Biochemist: The target is the tRNA threonylcarbamoyladenosine biosynthesis protein TsaE, from the FCB group: MSNRTITRVSSSPDQTHGFGRDLAAQIEPGDCVALTGDLGSGKTCFVQGVCAGLNVTDYVTSPTFVIVNEYEGVSPDGKQMPVYHFDLYRLGSPDELYEIGCDDLFYGEGVCLIEWADLGGDLIPDHAIDVHFVHVGEMVRNLTIES

The starting minibinder is: PPPLTEAELRAIADRLAAELGRRGYALAARKLGPSGWVEQRVRRLADPPGVPSHKQYFYRPTEETMRRAAERAIISLELRAAARRARQ

The two are predicted to dock like this:
Amino acid sequence: MSNRTITRVSSSPDQTHGFGRDLAAQIEPGDCVALTGDLGSGKTCFVQGVCAGLNVTDYVTSPTFVIVNEYEGVSPDGKQMPVYHFDLYRLGSPDELYEIGCDDLFYGEGVCLIEWADLGGDLIPDHAIDVHFVHVGEMVRNLTIES
Amino acid sequence: PPPLTEAELRAIADRLAAELGRRGYALAARKLGPSGWVEQRVRRLADPPGVPSHKQYFYRPTEETMRRAAERAIISLELRAAARRARQ
Repeated sequence: MSNRTITRVSSSPDQTHGFGRDLAAQIEPGDCVALTGDLGSGKTCFVQGVCAGLNVTDYVTSPTFVIVNEYEGVSPDGKQMPVYHFDLYRLGSPDELYEIGCDDLFYGEGVCLIEWADLGGDLIPDHAIDVHFVHVGEMVRNLTIES
Repeated sequence: PPPLTEAELRAIADRLAAELGRRGYALAARKLGPSGWVEQRVRRLADPPGVPSHKQYFYRPTEETMRRAAERAIISLELRAAARRARQ
């Protein structure tokens, strides 16, 4: 397992989206991306970028009331694969994830994109790519990507 | 909101399925355990049986949140179908 830390500065939603698309080129089936950061920090915009890079044709939007959306994506080698977009903001406790069979999703053959991943506690896989967003200006965000 | 009972979820799902059926979509929903999780599945009636449904998972939904999610699912299903038609 390679341990890398990359820092990026985004000054626009387009840049945040672009960084997500760049990450998608390194994503393999079975990977999880754990996103953390405050409301409005760009997590969903980044997810939209990742999904674009994985050729997701679904309507990608903040899940909000829906905790998990399943999209259809394409792996870098051209095989169709599911993309699971989680938003854990409304999760009462990490144990609630067990009821939807999260282990099957996190450790399966698809890709998991997990917003508010810190609310998932120890259930978030150790192998997840961590992306942390920090507001540093009105339109400016720092993204720290640890893989 | 409090967890939907089996009867409440069935009634909501039946209403939404009727609404969506008139538009060419099927909807089903079921409880996942005791805490209030619900799985909602939507599919295009025109799609072959092997085409996966669109799946959504809610924590303690209401009829309104299920309806809004179904509208988003329909958008995704139409985009998926368009993409399938574009492939050779």

Structural biologist: Every structure and binding outcome here is computed, not measured.

Biochemist: Which way does affinity move with W37→P, in the binder's second strand?

Structural biologist: Sharply downward, the prediction says. The tryptophan lies against the target's I67, L91, E96, E99 and I100 and hydrogen-bonds to the E96 backbone. The variant has no reliable docked position. Proline probably covers too little of that patch, and its missing backbone NH may disturb the strand.

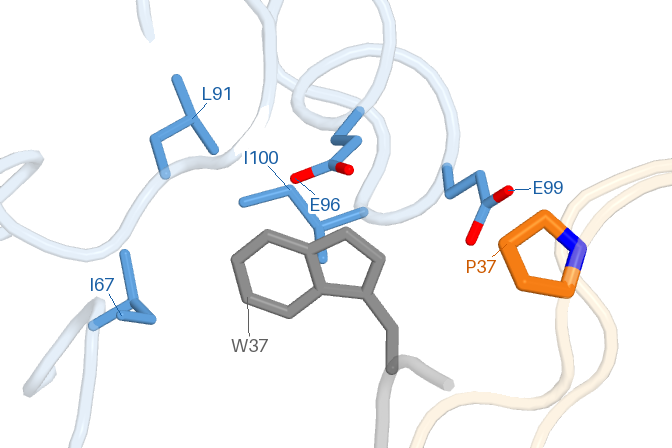
W37→P overlaid on the earlier pose, with the old side chain gray, the new one orange, and target residues including I67, E96 and I100 blue. In every panel, a dashed line is a polar contact in that particular model; the text counts only contacts that most of the models share.

Biochemist: Following R80→Q, in the second helix, how does the binder compare with the running best?

Structural biologist: It is predicted to bind far worse. The arginine forms salt bridges with the target's D58 and E72 and a hydrogen bond to its E70 backbone. With glutamine, no convincing complex emerges. A shorter, neutral side chain presumably cannot hold that acidic pair.

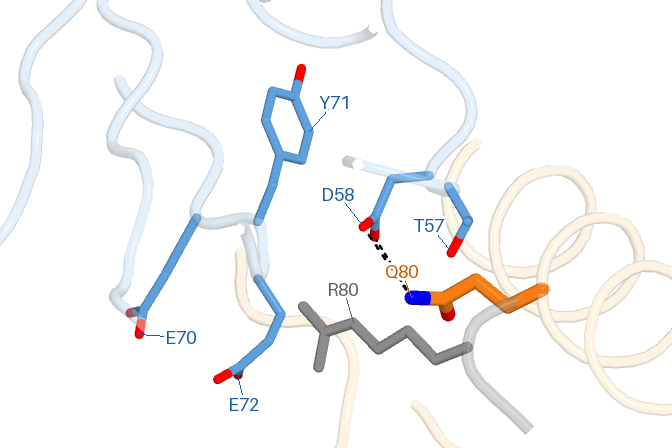
R80→Q beside the target's D58, E70 and E72.

Biochemist: Is binding better after P34→Y, in a loop, together with Y57→L, in the third strand?

Structural biologist: No, it is modelled as much worse. The proline only grazes the target's E99, while the tyrosine rests on target V68 and pairs its backbone with I67 and V68. Leucine could in principle keep that pairing, but the variant's placement is too uncertain to show which change hurts.

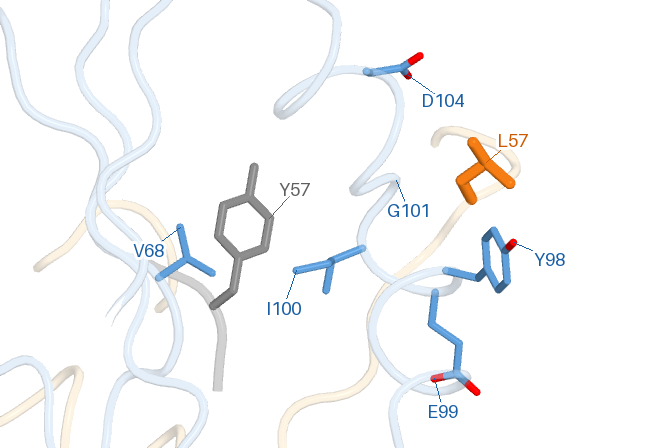
Y57→L overlaid on the earlier pose, near the target's V68 and I100.

Biochemist: Where does affinity go with A69→S and L79→I, both in the second helix?

Structural biologist: Down, in the prediction. Serine, like alanine, hardly reaches the target's V66. Leucine touches target T57 and Y59, whereas isoleucine keeps only T57. The binder's R72 also loses target T61, and its A83 loses T57. Branching near the backbone may fit this helix face poorly, though the serine could contribute.

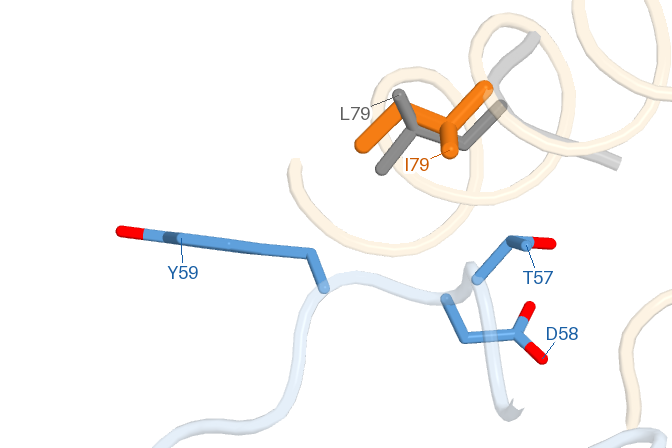
L79→I with the target's T57, D58 and Y59.

Biochemist: How does R72→Y, on the same helix, compare with the running best?

Structural biologist: It is expected to bind better, and becomes the running best. Arginine lies along the target's Y59 and T61 and hydrogen-bonds to the S62 backbone. Tyrosine gives up that bond, keeps both packing partners and adds P63. A flat ring seems to suit this uncharged loop surface.

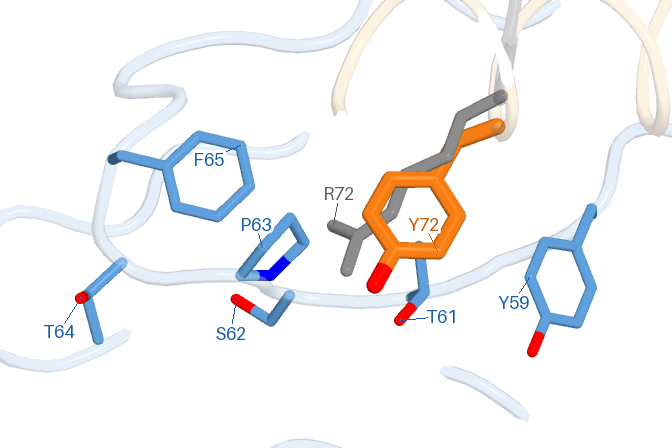
R72→Y among the target's Y59, T61, S62 and P63.

Biochemist: Does binding improve after S76→K and A83→V, further along that helix?

Structural biologist: No, computed binding falls steeply. The serine sits against the target's D58 and hydrogen-bonds to its Y59 backbone, and the alanine touches its T57. The variant finds no dependable binding arrangement. Both replacements are larger, so crowding is plausible, even with an acid nearby for lysine, but neither can be singled out.

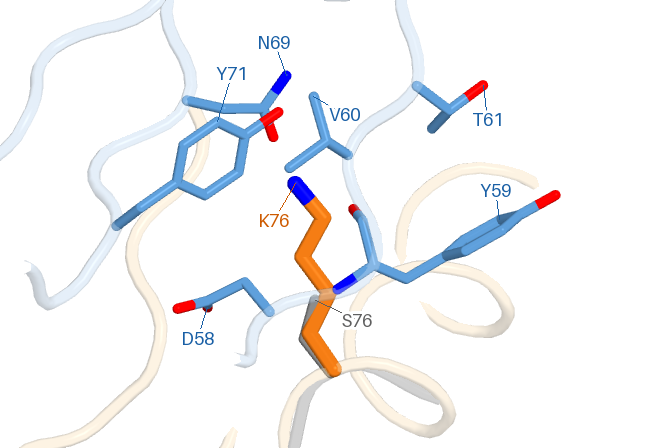
S76→K overlaid on the earlier pose, near the target's D58 and Y59.

Biochemist: In which direction do W37→M in the second strand and T65→D in the second helix move affinity?

Structural biologist: Strongly upward, by prediction, and both are carried forward. Methionine keeps tryptophan's contacts with the target's I67, E96, E99 and I100, without the hydrogen bond. Aspartate stays against target F65 and adds a salt bridge to R90. The binder's L32 gains target I100, and its Q56 trades V66 for a hydrogen bond to N69. A flexible side chain may settle better into the patch, or the new charge pair may help.

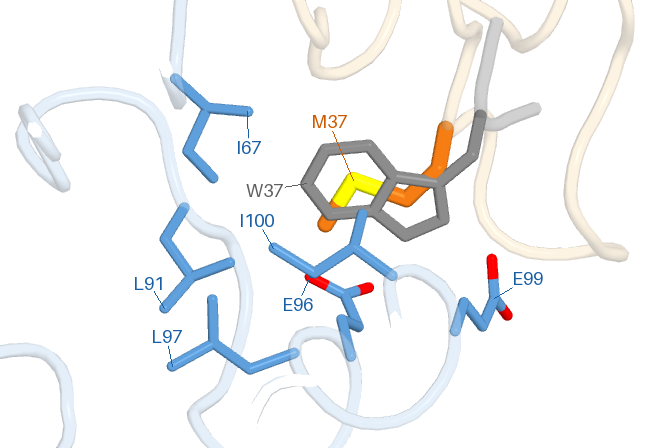
W37→M against the target's I67, E96, E99 and I100.

Biochemist: With K55→E and Y59→I, both in the third strand, how does the variant stand against the running best?

Structural biologist: Its predicted binding is weaker. Position 55 keeps its backbone pairing with the target's E70, but a salt bridge becomes a meeting of like charges. Tyrosine contacts target R90, L91, G92 and E96, while isoleucine reaches only R90. Either loss could matter, and a new salt bridge from binder R60 to target E96 apparently fails to compensate.

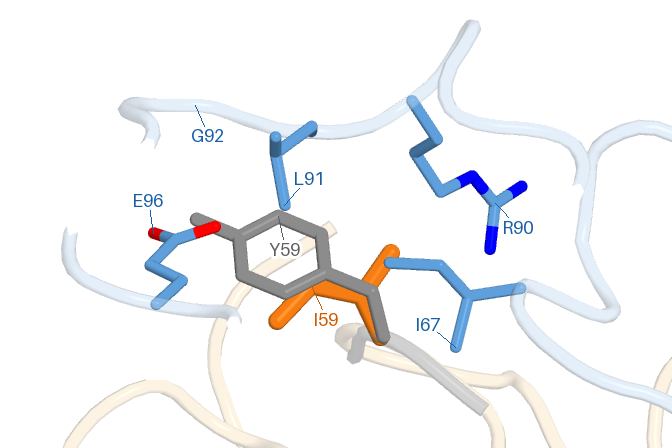
Y59→I near the target's R90, L91, G92 and E96.

Biochemist: Is binding better with Q56→F in that strand and R80→E in the second helix?

Structural biologist: No, it is predicted to be far worse. Phenylalanine replaces a hydrogen bond to the target's N69 with packing on V66 and N69. Glutamate loses arginine's salt bridges to target D58 and E72 and merely brushes T57. I suspect the charge reversal, since glutamine alone at 80 is already so costly.

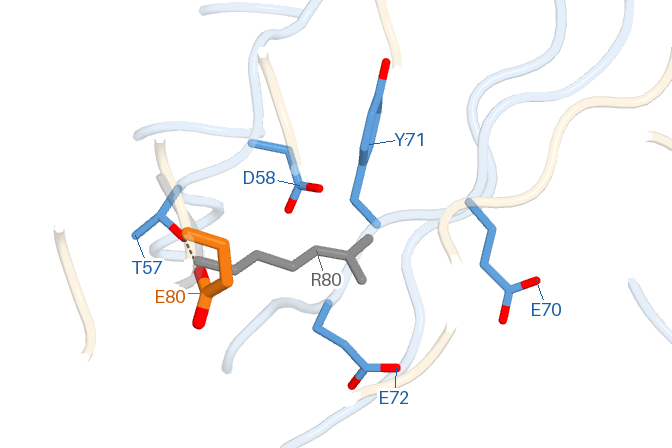
R80→E with the target's T57, D58 and E72.

Biochemist: What happens to affinity with G33→P in the loop and Y72→W in the second helix?

Structural biologist: It drops a long way in the model. Glycine's faint contact with the target's E99 disappears with proline, and the binder's M37 loses E96 and E99. Tryptophan keeps target Y59 and T61 but misses P63. Proline may reshape the loop, or the larger ring may fit poorly.

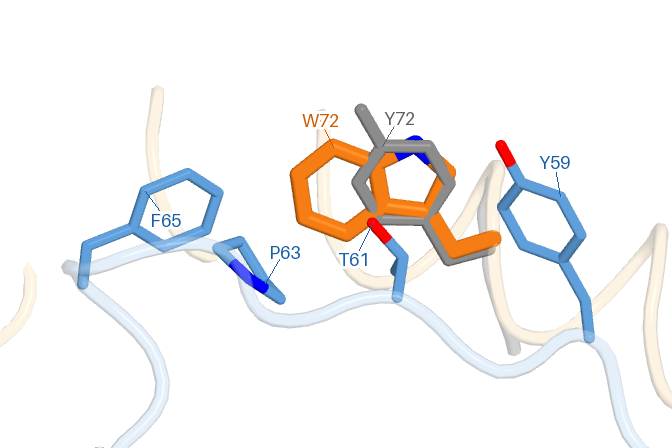
Y72→W beside the target's Y59, T61 and P63.

Biochemist: Following F58→I in the third strand and R60→D in the loop after it, how does the binder compare?

Structural biologist: It is computed to bind better, so both join the running best. Isoleucine keeps the target's F65 but drops V66. Arginine scarcely meets target R90 and E96, and aspartate has no stable partner. The notable shift is in the binder's Y59, which loses G92 and its hydrogen bond to E96 but gains packing on target F65 and V66 and a backbone bond with F65. That longer strand pairing may explain the gain, whichever change permits it.

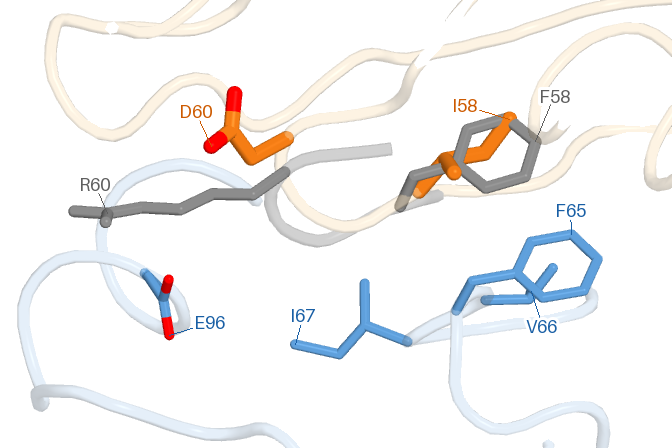
F58→I and R60→D near the target's F65, V66 and E96.

Biochemist: Is binding better after Q56→M in the third strand and R68→Q in the second helix?

Structural biologist: Not better; the prediction is about unchanged, and the running best stays. Methionine swaps the hydrogen bond to the target's N69 for packing on V66, while the binder's H54 picks up N69. Glutamine at 68 leans on target F65 as arginine does. Both positions look fairly tolerant.

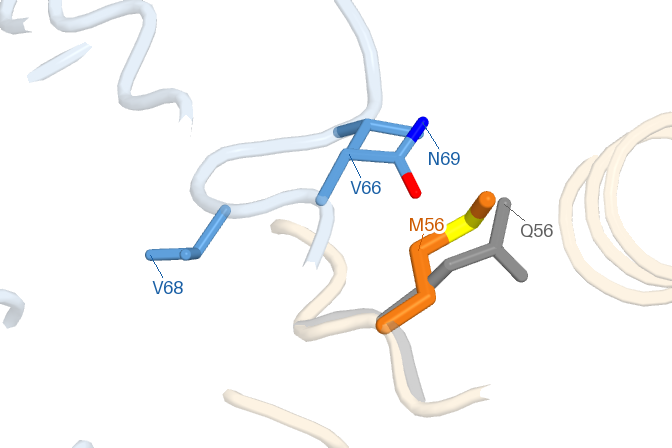
Q56→M with the target's V66, V68 and N69.

Biochemist: Which way does affinity move with I58→L and D65→T, which restores the starting threonine?

Structural biologist: Essentially nowhere in the model, so neither is kept. Position 58 shifts from the target's F65 to V66, and binder A69 gains F65. Threonine touches F65 just as aspartate does, and the aspartate's bridge to target R90 is already absent in the running best. This hints that methionine at 37 matters more to the earlier gain, without isolating it.

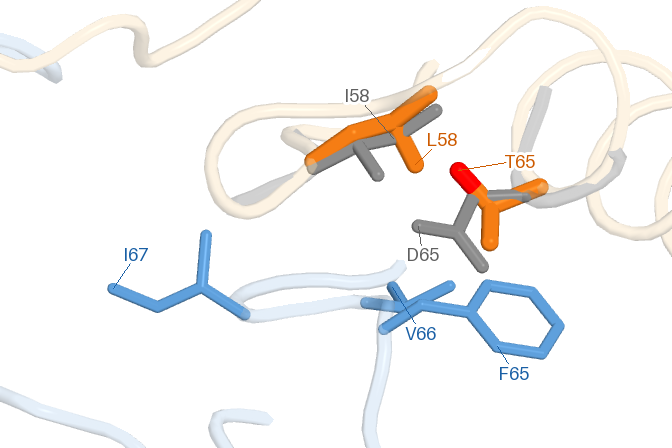
I58→L and D65→T beside the target's F65, V66 and I67.

Biochemist: How do L32→N in the loop and Y59→W in the third strand fare against the running best?

Structural biologist: Predicted binding is much weaker. Asparagine exchanges leucine's packing on the target's E99 and I100 for a hydrogen bond to the E99 backbone. Tryptophan keeps the backbone pairing, but loses packing on target F65, V66 and L91 and tyrosine's hydrogen bond to the D87 backbone. Binder M37 also slips off E96 and E99. Lost nonpolar contact at either site could be responsible.

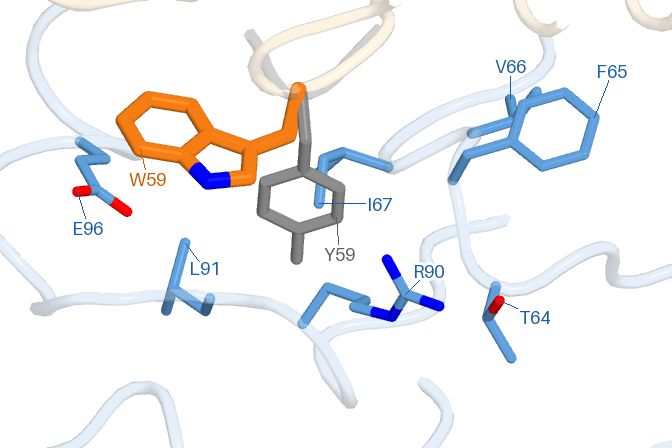
Y59→W among the target's F65, V66, I67, R90, L91 and E96.

Biochemist: Does R80→S, on its own in the second helix, give better binding?

Structural biologist: No, far worse, as modelled. Serine hydrogen-bonds to the target's T57, but arginine's bonds to D58, E72 and the E70 backbone are gone. Distant packing suffers too, with binder M37 losing E96 and E99, which suggests that the arginine steadies the whole interface.

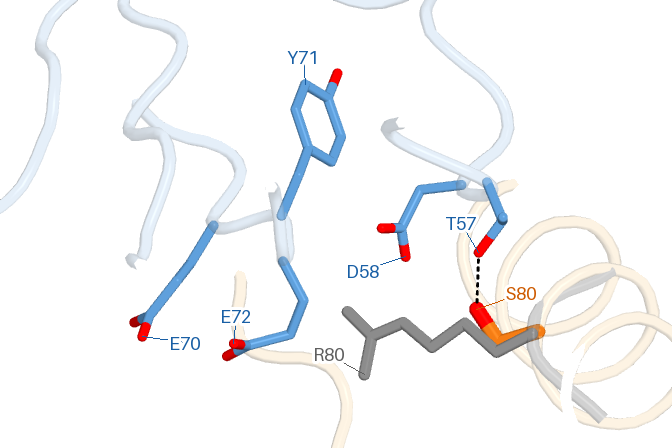
R80→S with the target's T57, D58, E70 and E72.

Biochemist: And where does affinity go when R80→S comes with A69→M, in the same helix?

Structural biologist: Steeply downward again, in the prediction. Alanine only skims the target's F65 and V66, and the variant yields no trustworthy complex in which to inspect the methionine. Losing the arginine's salt bridges is probably enough, and methionine offers no rescue.

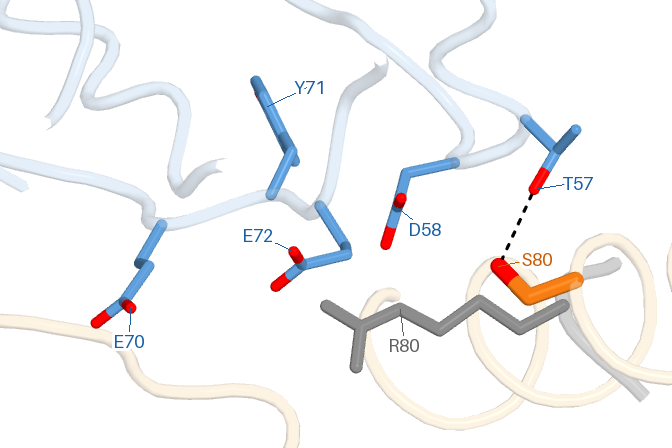
R80→S near the target's D58, E70 and E72, from the variant that also carries A69→M.

Biochemist: Which design is the best overall?

Structural biologist: The one carrying W37→M, F58→I, R60→D, T65→D and R72→Y. It has a confidently modelled interface and is predicted to bind far better than the start: PPPLTEAELRAIADRLAAELGRRGYALAARKLGPSGMVEQRVRRLADPPGVPSHKQYIYDPTEEDMRRAAEYAIISLELRAAARRARQ

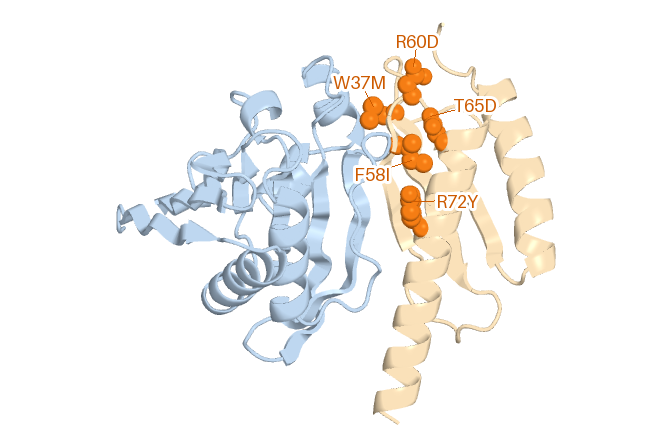
The final complex, with the target pale blue, the binder pale orange and side chains that differ from the start as orange spheres.

Biochemist: What does this target want from a binder?

Structural biologist: The predictions favor a strand, binder positions 55 to 59, whose backbone pairs with the target's F65, I67, V68 and E70. Along it, they favor lysine at 55 facing E70, tyrosine at 57 on V68, and tyrosine at 59 reaching toward L91. Beside it, leucine at 32 and methionine at 37 cover the patch around target I100.

On the helix, the clearest preference is arginine at 80 for the target's D58 and E72. Tyrosine at 72 suits target Y59, T61 and P63, and the best design keeps small residues at 76 and 83 and leucine at 79. Binder positions 56, 58, 65 and 68 appear to allow some variety.

The predictions argue against proline at 37 and against losing the positive charge at 80. Less certainly, since these come in paired changes, they disfavor an acid at 55, proline at 33, tryptophan at 59 or 72, and extra bulk at 76 or 83.